Mutations in a minibinder designed against a Sarcina acyl-CoA thioesterase

The target is an acyl-CoA thioesterase from an unclassified Sarcina. The site combines an exposed β-strand with neighboring helices, presenting a hydrophobic patch bordered by charged side chains.

Target sequence: MIEEEMMLKETVIQKANAFSAYNHIEMTVVKKDYAEVRLELVPESMNFRGTVHGGAYFTMADMCSGIVCRTDGRSYATQHASVEYLRAADGGVLTGRGRVIHRGRTSCVVEVRITTEEDKLVFIGTFQFACIGDKTKMVLPH

Starting sequence of the 64-residue minibinder: MEPDEVELVYKNRYGEPRKMTVYKEDAEAVANGKVDGAKHLAEALMFNGLSSKEIMKVLKKALA

This is the structural model for those sequences.
Amino acid sequence: MIEEEMMLKETVIQKANAFSAYNHIEMTVVKKDYAEVRLELVPESMNFRGTVHGGAYFTMADMCSGIVCRTDGRSYATQHASVEYLRAADGGVLTGRGRVIHRGRTSCVVEVRITTEEDKLVFIGTFQFACIGDKTKMVLPH
Amino acid sequence: MEPDEVELVYKNRYGEPRKMTVYKEDAEAVANGKVDGAKHLAEALMFNGLSSKEIMKVLKKALA
Repeated sequence: MIEEEMMLKETVIQKANAFSAYNHIEMTVVKKDYAEVRLELVPESMNFRGTVHGGAYFTMADMCSGIVCRTDGRSYATQHASVEYLRAADGGVLTGRGRVIHRGRTSCVVEVRITTEEDKLVFIGTFQFACIGDKTKMVLPH
Repeated sequence: MEPDEVELVYKNRYGEPRKMTVYKEDAEAVANGKVDGAKHLAEALMFNGLSSKEIMKVLKKALA
């Protein structure tokens, strides 16, 4: 049981070629309950068929949704994600748009849509978070 | 751009100029050290590769 669960987590991580895409993901809009993210596609974002690796979509959506859910100042852990890979893409820039669709006392649900430069929908995901704590302090130099 | 928003201009980790649109109130909070209500902004800028020093420079320039 424990060994199988660890192997499943390892398999998910190994399937995500998104680590190389991680360095090309940037947040472009950050507001209460809403954010936008861009991914500049590079050869490392692609699978062996020359289209965007599903892990690249997931990584940009996961990062976007994580920032969006924390815009109320609380701490969250991901509980679930449901994703649909709708179209292949083979270059250019992807835009992800994340929006809170439900925020309760103990939970937050974020929907992320990813589109091409031609505004074609390539991915949609729903990310469910559990609130694990109230606001925490952050210190930055002045 | 909406009147309650501000555009942050920064260089990404590859030296390319980039922009991020945020609420002015959040930018002011982080710039004044009142980060607790706007940690998501600091986290987003750190995700984009900015250090704490770079974040403060970018925010002060945008709010000047």

All structures and binding effects described here are computed, and none has been measured experimentally. Each variant is built from the current lead, the best design so far, and compared with it. Mutations are always in the binder.

The first variant has phenylalanine in place of both Tyr14 and Met20, and gives a large predicted loss. In the starting design, loop residue Tyr14 rests against target Asn23 and His24 and hydrogen-bonds to the Asn23 backbone. Met20, on the second strand, lies against target Met27, Thr28 and Val30. The variant cannot be placed reliably on the target. Either the missing hydroxyl or the exchange of a flexible chain for a rigid ring could be responsible.

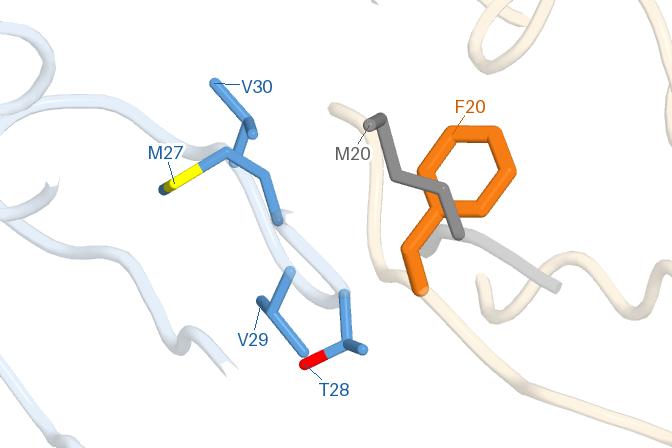
Phenylalanine in place of Met20 near target Met27, Thr28 and Val30, with the old side chain gray, the new one orange and target residues blue. Each close-up shows one of several predicted models, with close polar atoms joined by dashes; the discussion ignores those that don't recur across predictions.

Tyrosine in place of Ala44, on the second helix, comes out behind in the prediction. Alanine fits against target Met27, Val30 and Ile67. Tyrosine trades Val30 for target Met63 and hydrogen-bonds to the Met27 backbone, but the binder shifts and its Asn12 loses a hydrogen bond to target Glu26. The ring appears to need more room than this position offers.

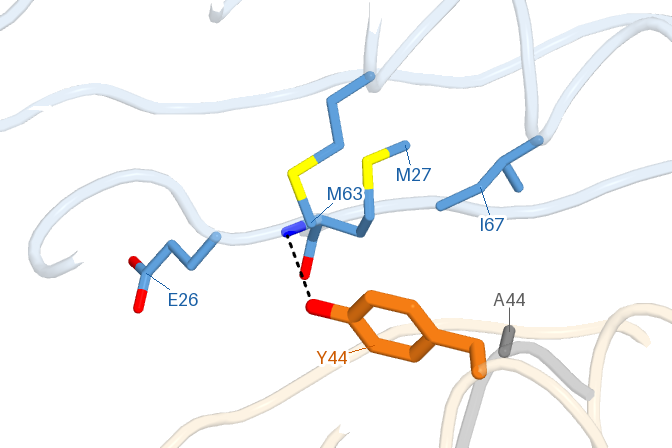
Tyrosine in place of Ala44, with target Glu26, Met27, Met63 and Ile67.

Combining lysine in place of Glu43 with phenylalanine in place of Asn48 produces a large predicted loss. Both sit on the second helix, where Glu43 forms a salt bridge with target Arg70 and Asn48 hydrogen-bonds to the backbone of target Met27. No dependable model of the complex emerges. Lysine would bring like charges together and phenylalanine cannot make the side-chain hydrogen bond, so either may contribute.

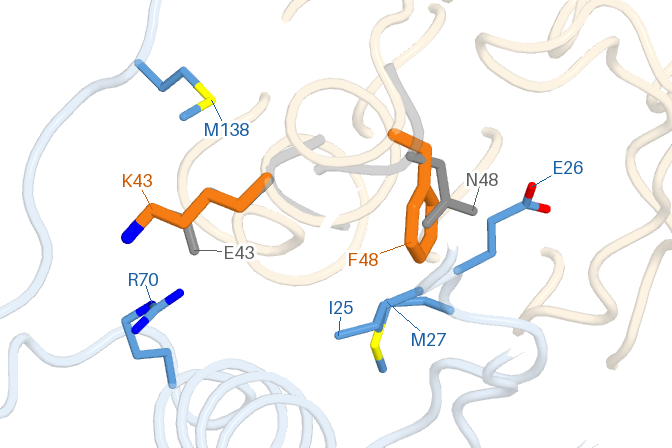
Lysine in place of Glu43 and phenylalanine in place of Asn48, near target Glu26, Met27 and Arg70.

With glutamate in place of Asp36 and aspartate in place of Asn48, the design falls behind in the prediction. Loop residue Asp36 only grazes target Lys135 and Thr136, and glutamate finds no lasting partner. Asp48 still touches target Met27 but loses the bond to its backbone, while the binder moves and its Asn12 separates from target Glu26. Aspartate lacks the amide's hydrogen-bond donor and adds negative charge near Glu26, a plausible but unisolated cause.

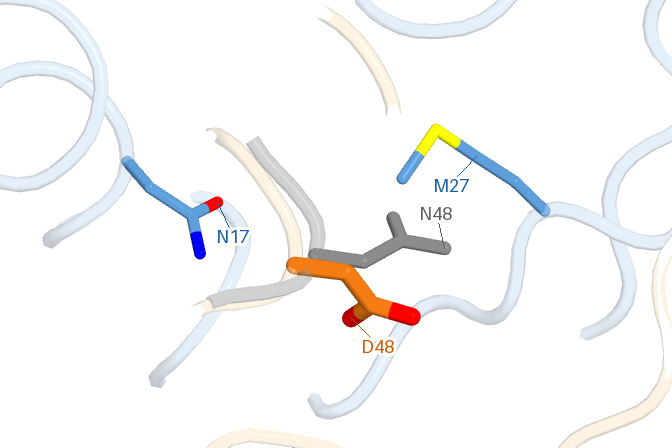
Aspartate in place of Asn48, with target Asn17 and Met27.

Phenylalanine in place of Ala44, paired with methionine in place of Asn48, is a predicted loss. Phe44 reaches the same target residues as alanine, and Met48 touches target Met27 without the hydrogen bond. The salt bridge from binder Glu43 to target Arg70 also disappears. The added hydrophobic bulk apparently fails to compensate for the polar contacts given up.

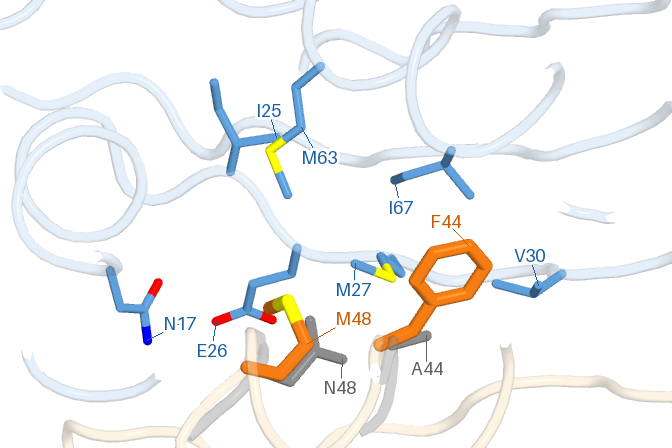
Phenylalanine in place of Ala44 and methionine in place of Asn48, near target Glu26, Met27, Val30 and Ile67.

Isoleucine in place of Val22, on the second strand, comes out behind in the prediction. Both side chains merely brush target Val30, so the local contacts do not explain the result. Elsewhere, some new packing appears, but binder Glu43 loses its salt bridge to target Arg70.

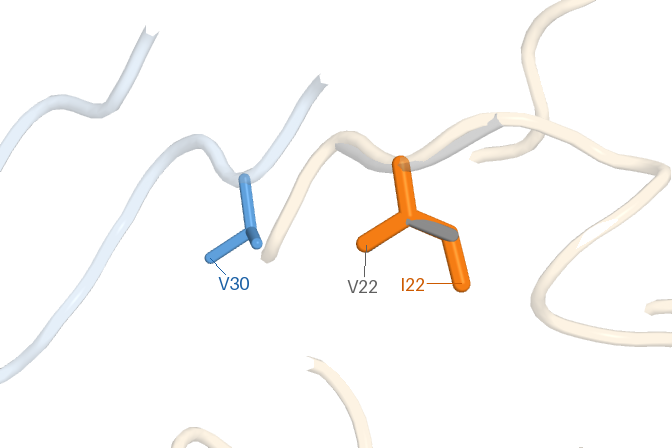
Isoleucine in place of Val22, beside target Val30.

A variant with aspartate in place of Glu5 and phenylalanine in place of Arg18 shows a large predicted loss. Binder Glu5, on the first strand, pairs with target Lys31. Arg18, on the second, forms salt bridges with target Glu26 and Glu40, despite lying near target Arg38. The variant's position on the target is uncertain, but a shorter acid and an uncharged ring could each disrupt this charge pairing.

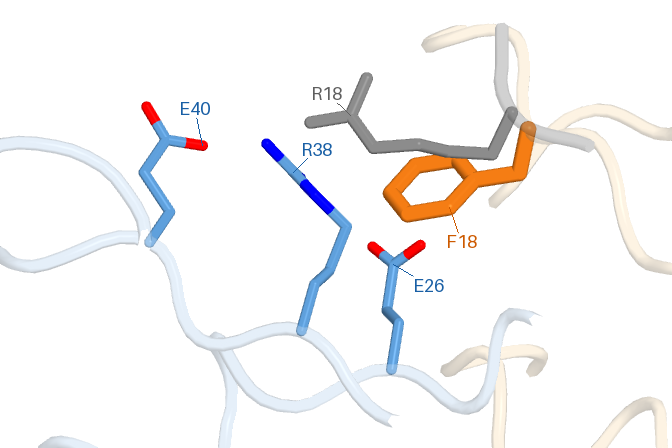
Phenylalanine in place of Arg18, with target Glu26, Arg38 and Glu40.

Phenylalanine in place of Tyr10 and threonine in place of Val58 together give a predicted gain, and this variant becomes the current lead. Tyr10, on the first strand, lightly touches target Glu26 and Met27, whereas neither Phe10 nor position 58, on the third helix, makes a consistent contact. Binder Arg13 now reaches target Ala21, and binder Phe47 reaches target Ser20 and Ile67. The benefit may be indirect and cannot be assigned to either mutation.

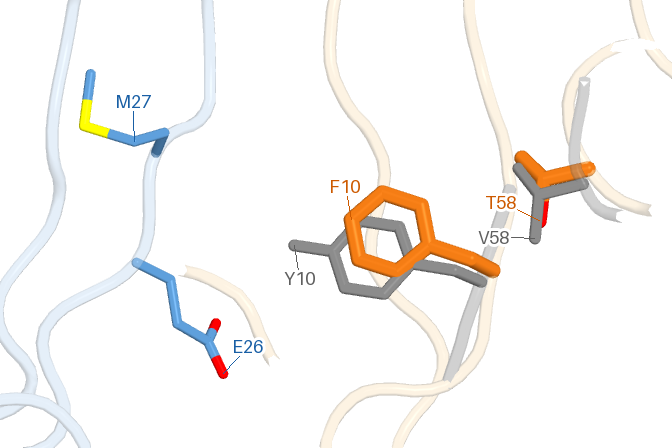
Phenylalanine in place of Tyr10 and threonine in place of Val58, with target Glu26 and Met27.

Phenylalanine in place of His40, on the second helix, comes out ahead in the prediction and is carried forward. Histidine contacts target Thr71, while phenylalanine also reaches target Val30 and Arg70. The nonpolar ring may cover this edge of the hydrophobic patch better, although some packing elsewhere is lost.

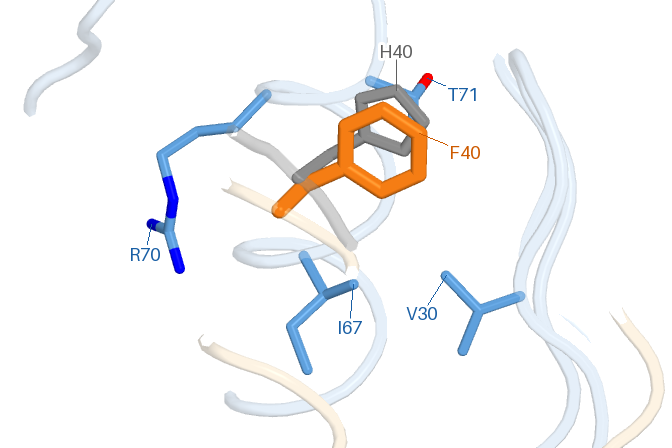
Phenylalanine in place of His40, with target Val30, Ile67, Arg70 and Thr71.

Lysine in place of both Asn12 and Thr21 leaves the design far behind in the prediction. In the current lead, Asn12 on the first strand hydrogen-bonds to target Glu26, and Thr21 on the second pairs backbone to backbone with target Thr28 and Val30. The variant has no well-defined placement. Since backbone pairing does not require threonine, losing the Asn12 side chain is a reasonable suspect, though the mutations are not tested apart.

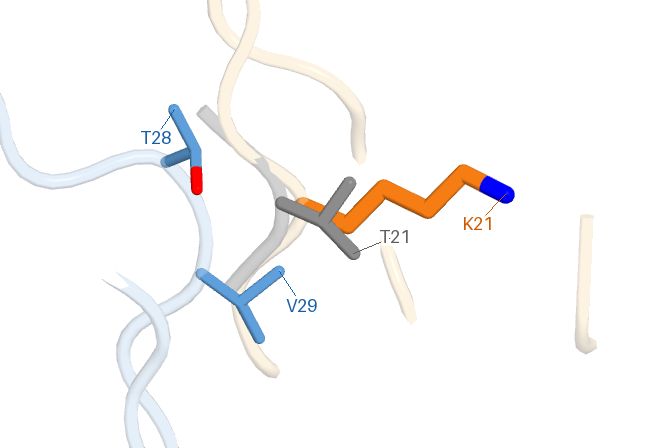
Lysine in place of Thr21, with target Thr28 and Val29.

Histidine in place of Arg18, together with methionine in place of Ala44, brings a large predicted loss. The new contacts cannot be modelled with confidence. Histidine is shorter than arginine and mostly neutral, so it probably cannot maintain the salt bridges to target Glu26 and Glu40. Methionine may also crowd the space that alanine occupies against target Val30 and Ile67.

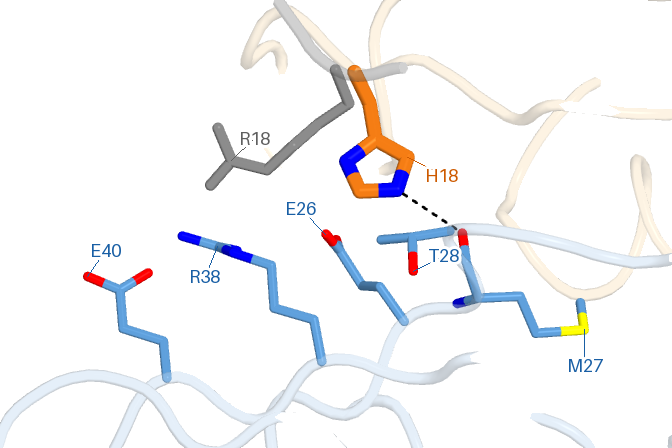
Histidine in place of Arg18, near target Glu26, Arg38 and Glu40.

On the second strand, isoleucine in place of Thr21 and leucine in place of Tyr23 yield a predicted gain, and both enter the current lead. Ile21 preserves the backbone bonds to target Thr28 and Val30. Leu23 lies along target Lys31 and Lys32, where tyrosine in the preceding lead meets only Lys31. Isoleucine's preference for strands and leucine's fit against the lysines' hydrocarbon stems could each help.

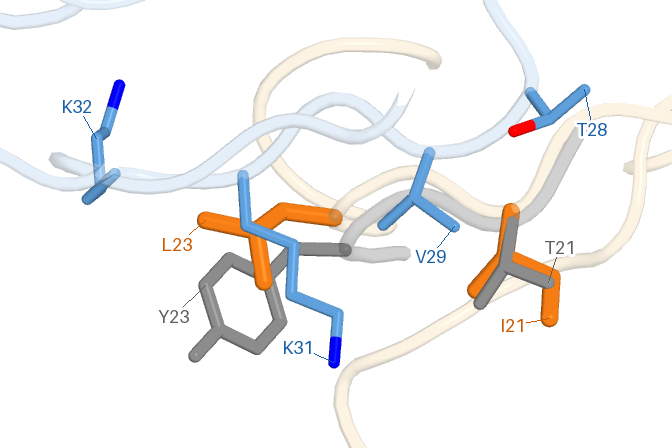
Isoleucine in place of Thr21 and leucine in place of Tyr23, with target Thr28, Val29, Lys31 and Lys32.

Restoring histidine in place of Phe40 leaves the prediction essentially unchanged, and the current lead keeps phenylalanine. Histidine gives up target Val30 but this time touches target Arg70 as well as Thr71, and binder Glu25 gains a salt bridge to target Lys32. The earlier advantage of phenylalanine thus seems to depend on the surrounding sequence.

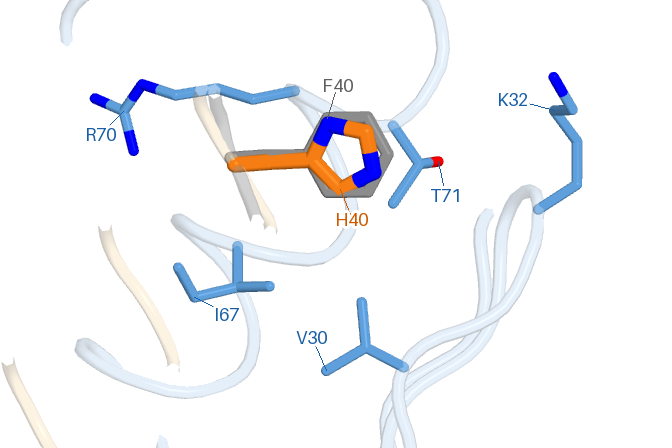
Histidine in place of Phe40, near target Val30, Arg70 and Thr71.

Isoleucine in place of Lys39, on the second helix, comes out about level in the prediction and is not retained. It keeps lysine's contact with target Thr136 and adds target Met138, while binder Met20 loses touch with target Met27. Extra packing near the target's C-terminus brings no evident net benefit.

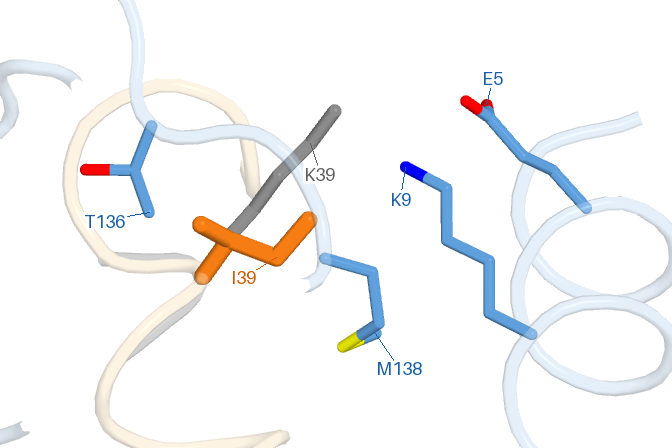
Isoleucine in place of Lys39, with target Glu5, Lys9, Thr136 and Met138.

Tyrosine in place of Glu25 and glutamine in place of Phe40 result in a large predicted loss. Glu25, on the first helix, just reaches target Lys32. Tyrosine makes no stable contact, and neighboring binder Asp26 loses its salt bridge to that lysine. Gln40 keeps target Thr71 but loses target Val30 and Arg70. Reduced packing and the lost charge pair may both matter.

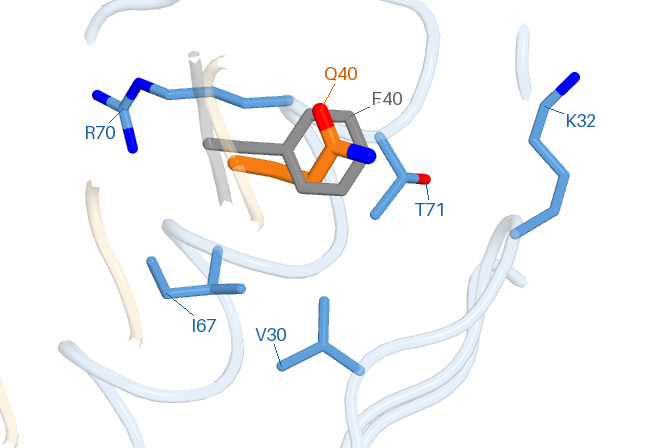
Glutamine in place of Phe40, near target Val30, Lys32, Arg70 and Thr71.

With valine in place of Ala42 and isoleucine in place of Phe47, both on the second helix, the variant comes out ahead in the prediction and becomes the current lead. Val42 grazes target Met6, where alanine has no regular contact. Ile47 retains target Met63 and Ile67 but gives up target Tyr22, and binder Met56 gains contact with target Ile2. The smaller side chain at 47 may let the helices settle together, although its effect is not separated from that of Val42.

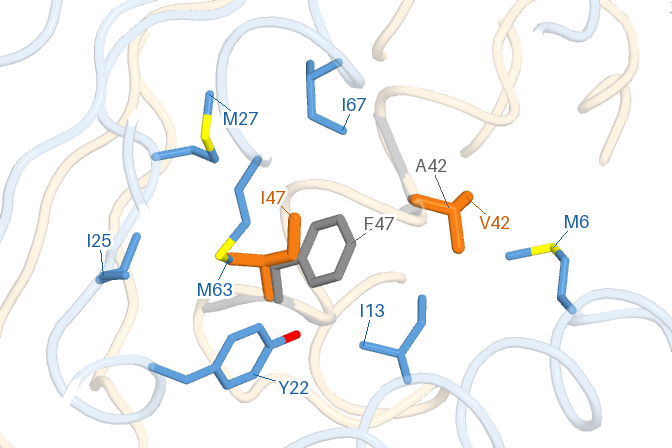
Isoleucine in place of Phe47 and valine in place of Ala42, near target Met6, Tyr22, Met63 and Ile67.

This variant is the best overall and represents a large predicted gain over the start, with a confidently modelled interface. It carries Phe10, Ile21, Leu23, Phe40, Val42, Ile47 and Thr58.

Final sequence: MEPDEVELVFKNRYGEPRKMIVLKEDAEAVANGKVDGAKFLVEALMINGLSSKEIMKTLKKALA

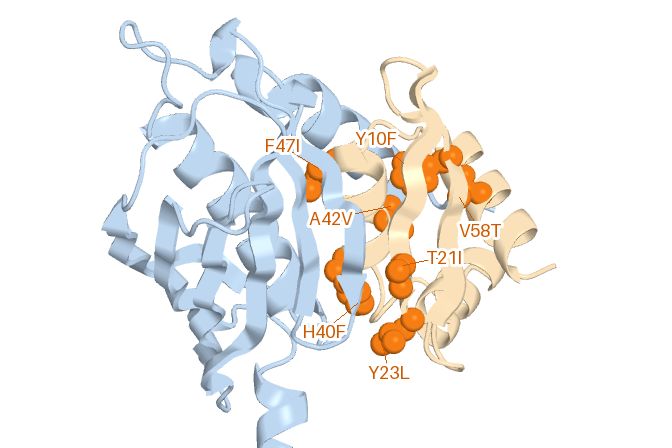
The final complex, with the target pale blue, the binder pale orange and side chains that differ from the start as orange spheres.

For this target, the predictions favor a binder that pairs a strand with target Thr28 and Val30 and lays a helix across the adjacent hydrophobic patch. On the strand, Ile21 supplies the backbone bonds, flanked by aliphatic Met20 and Leu23. On the helix, the preferred pattern is a ring at 40, either phenylalanine or histidine, a small alanine at 44 against target Met27, a hydrophobic residue at 47 against target Met63 and Ile67, and an asparagine at 48 bonding to the target backbone.

Around this core, the favored designs keep their polar contacts: binder Asn12 and Arg18 with target Glu26, binder Arg13 and Tyr14 with target Asn23, and binder Glu5 and Asp26 with target Lys31 and Lys32, respectively. The predictions argue against bulk at 44, isoleucine at 22, glutamine at 40, charge reversal at 43 and replacement of Asn12, Arg18 or Asn48. Of these cautions, only tyrosine at 44 and isoleucine at 22 rest on single mutations, and the rest are inferred from paired changes.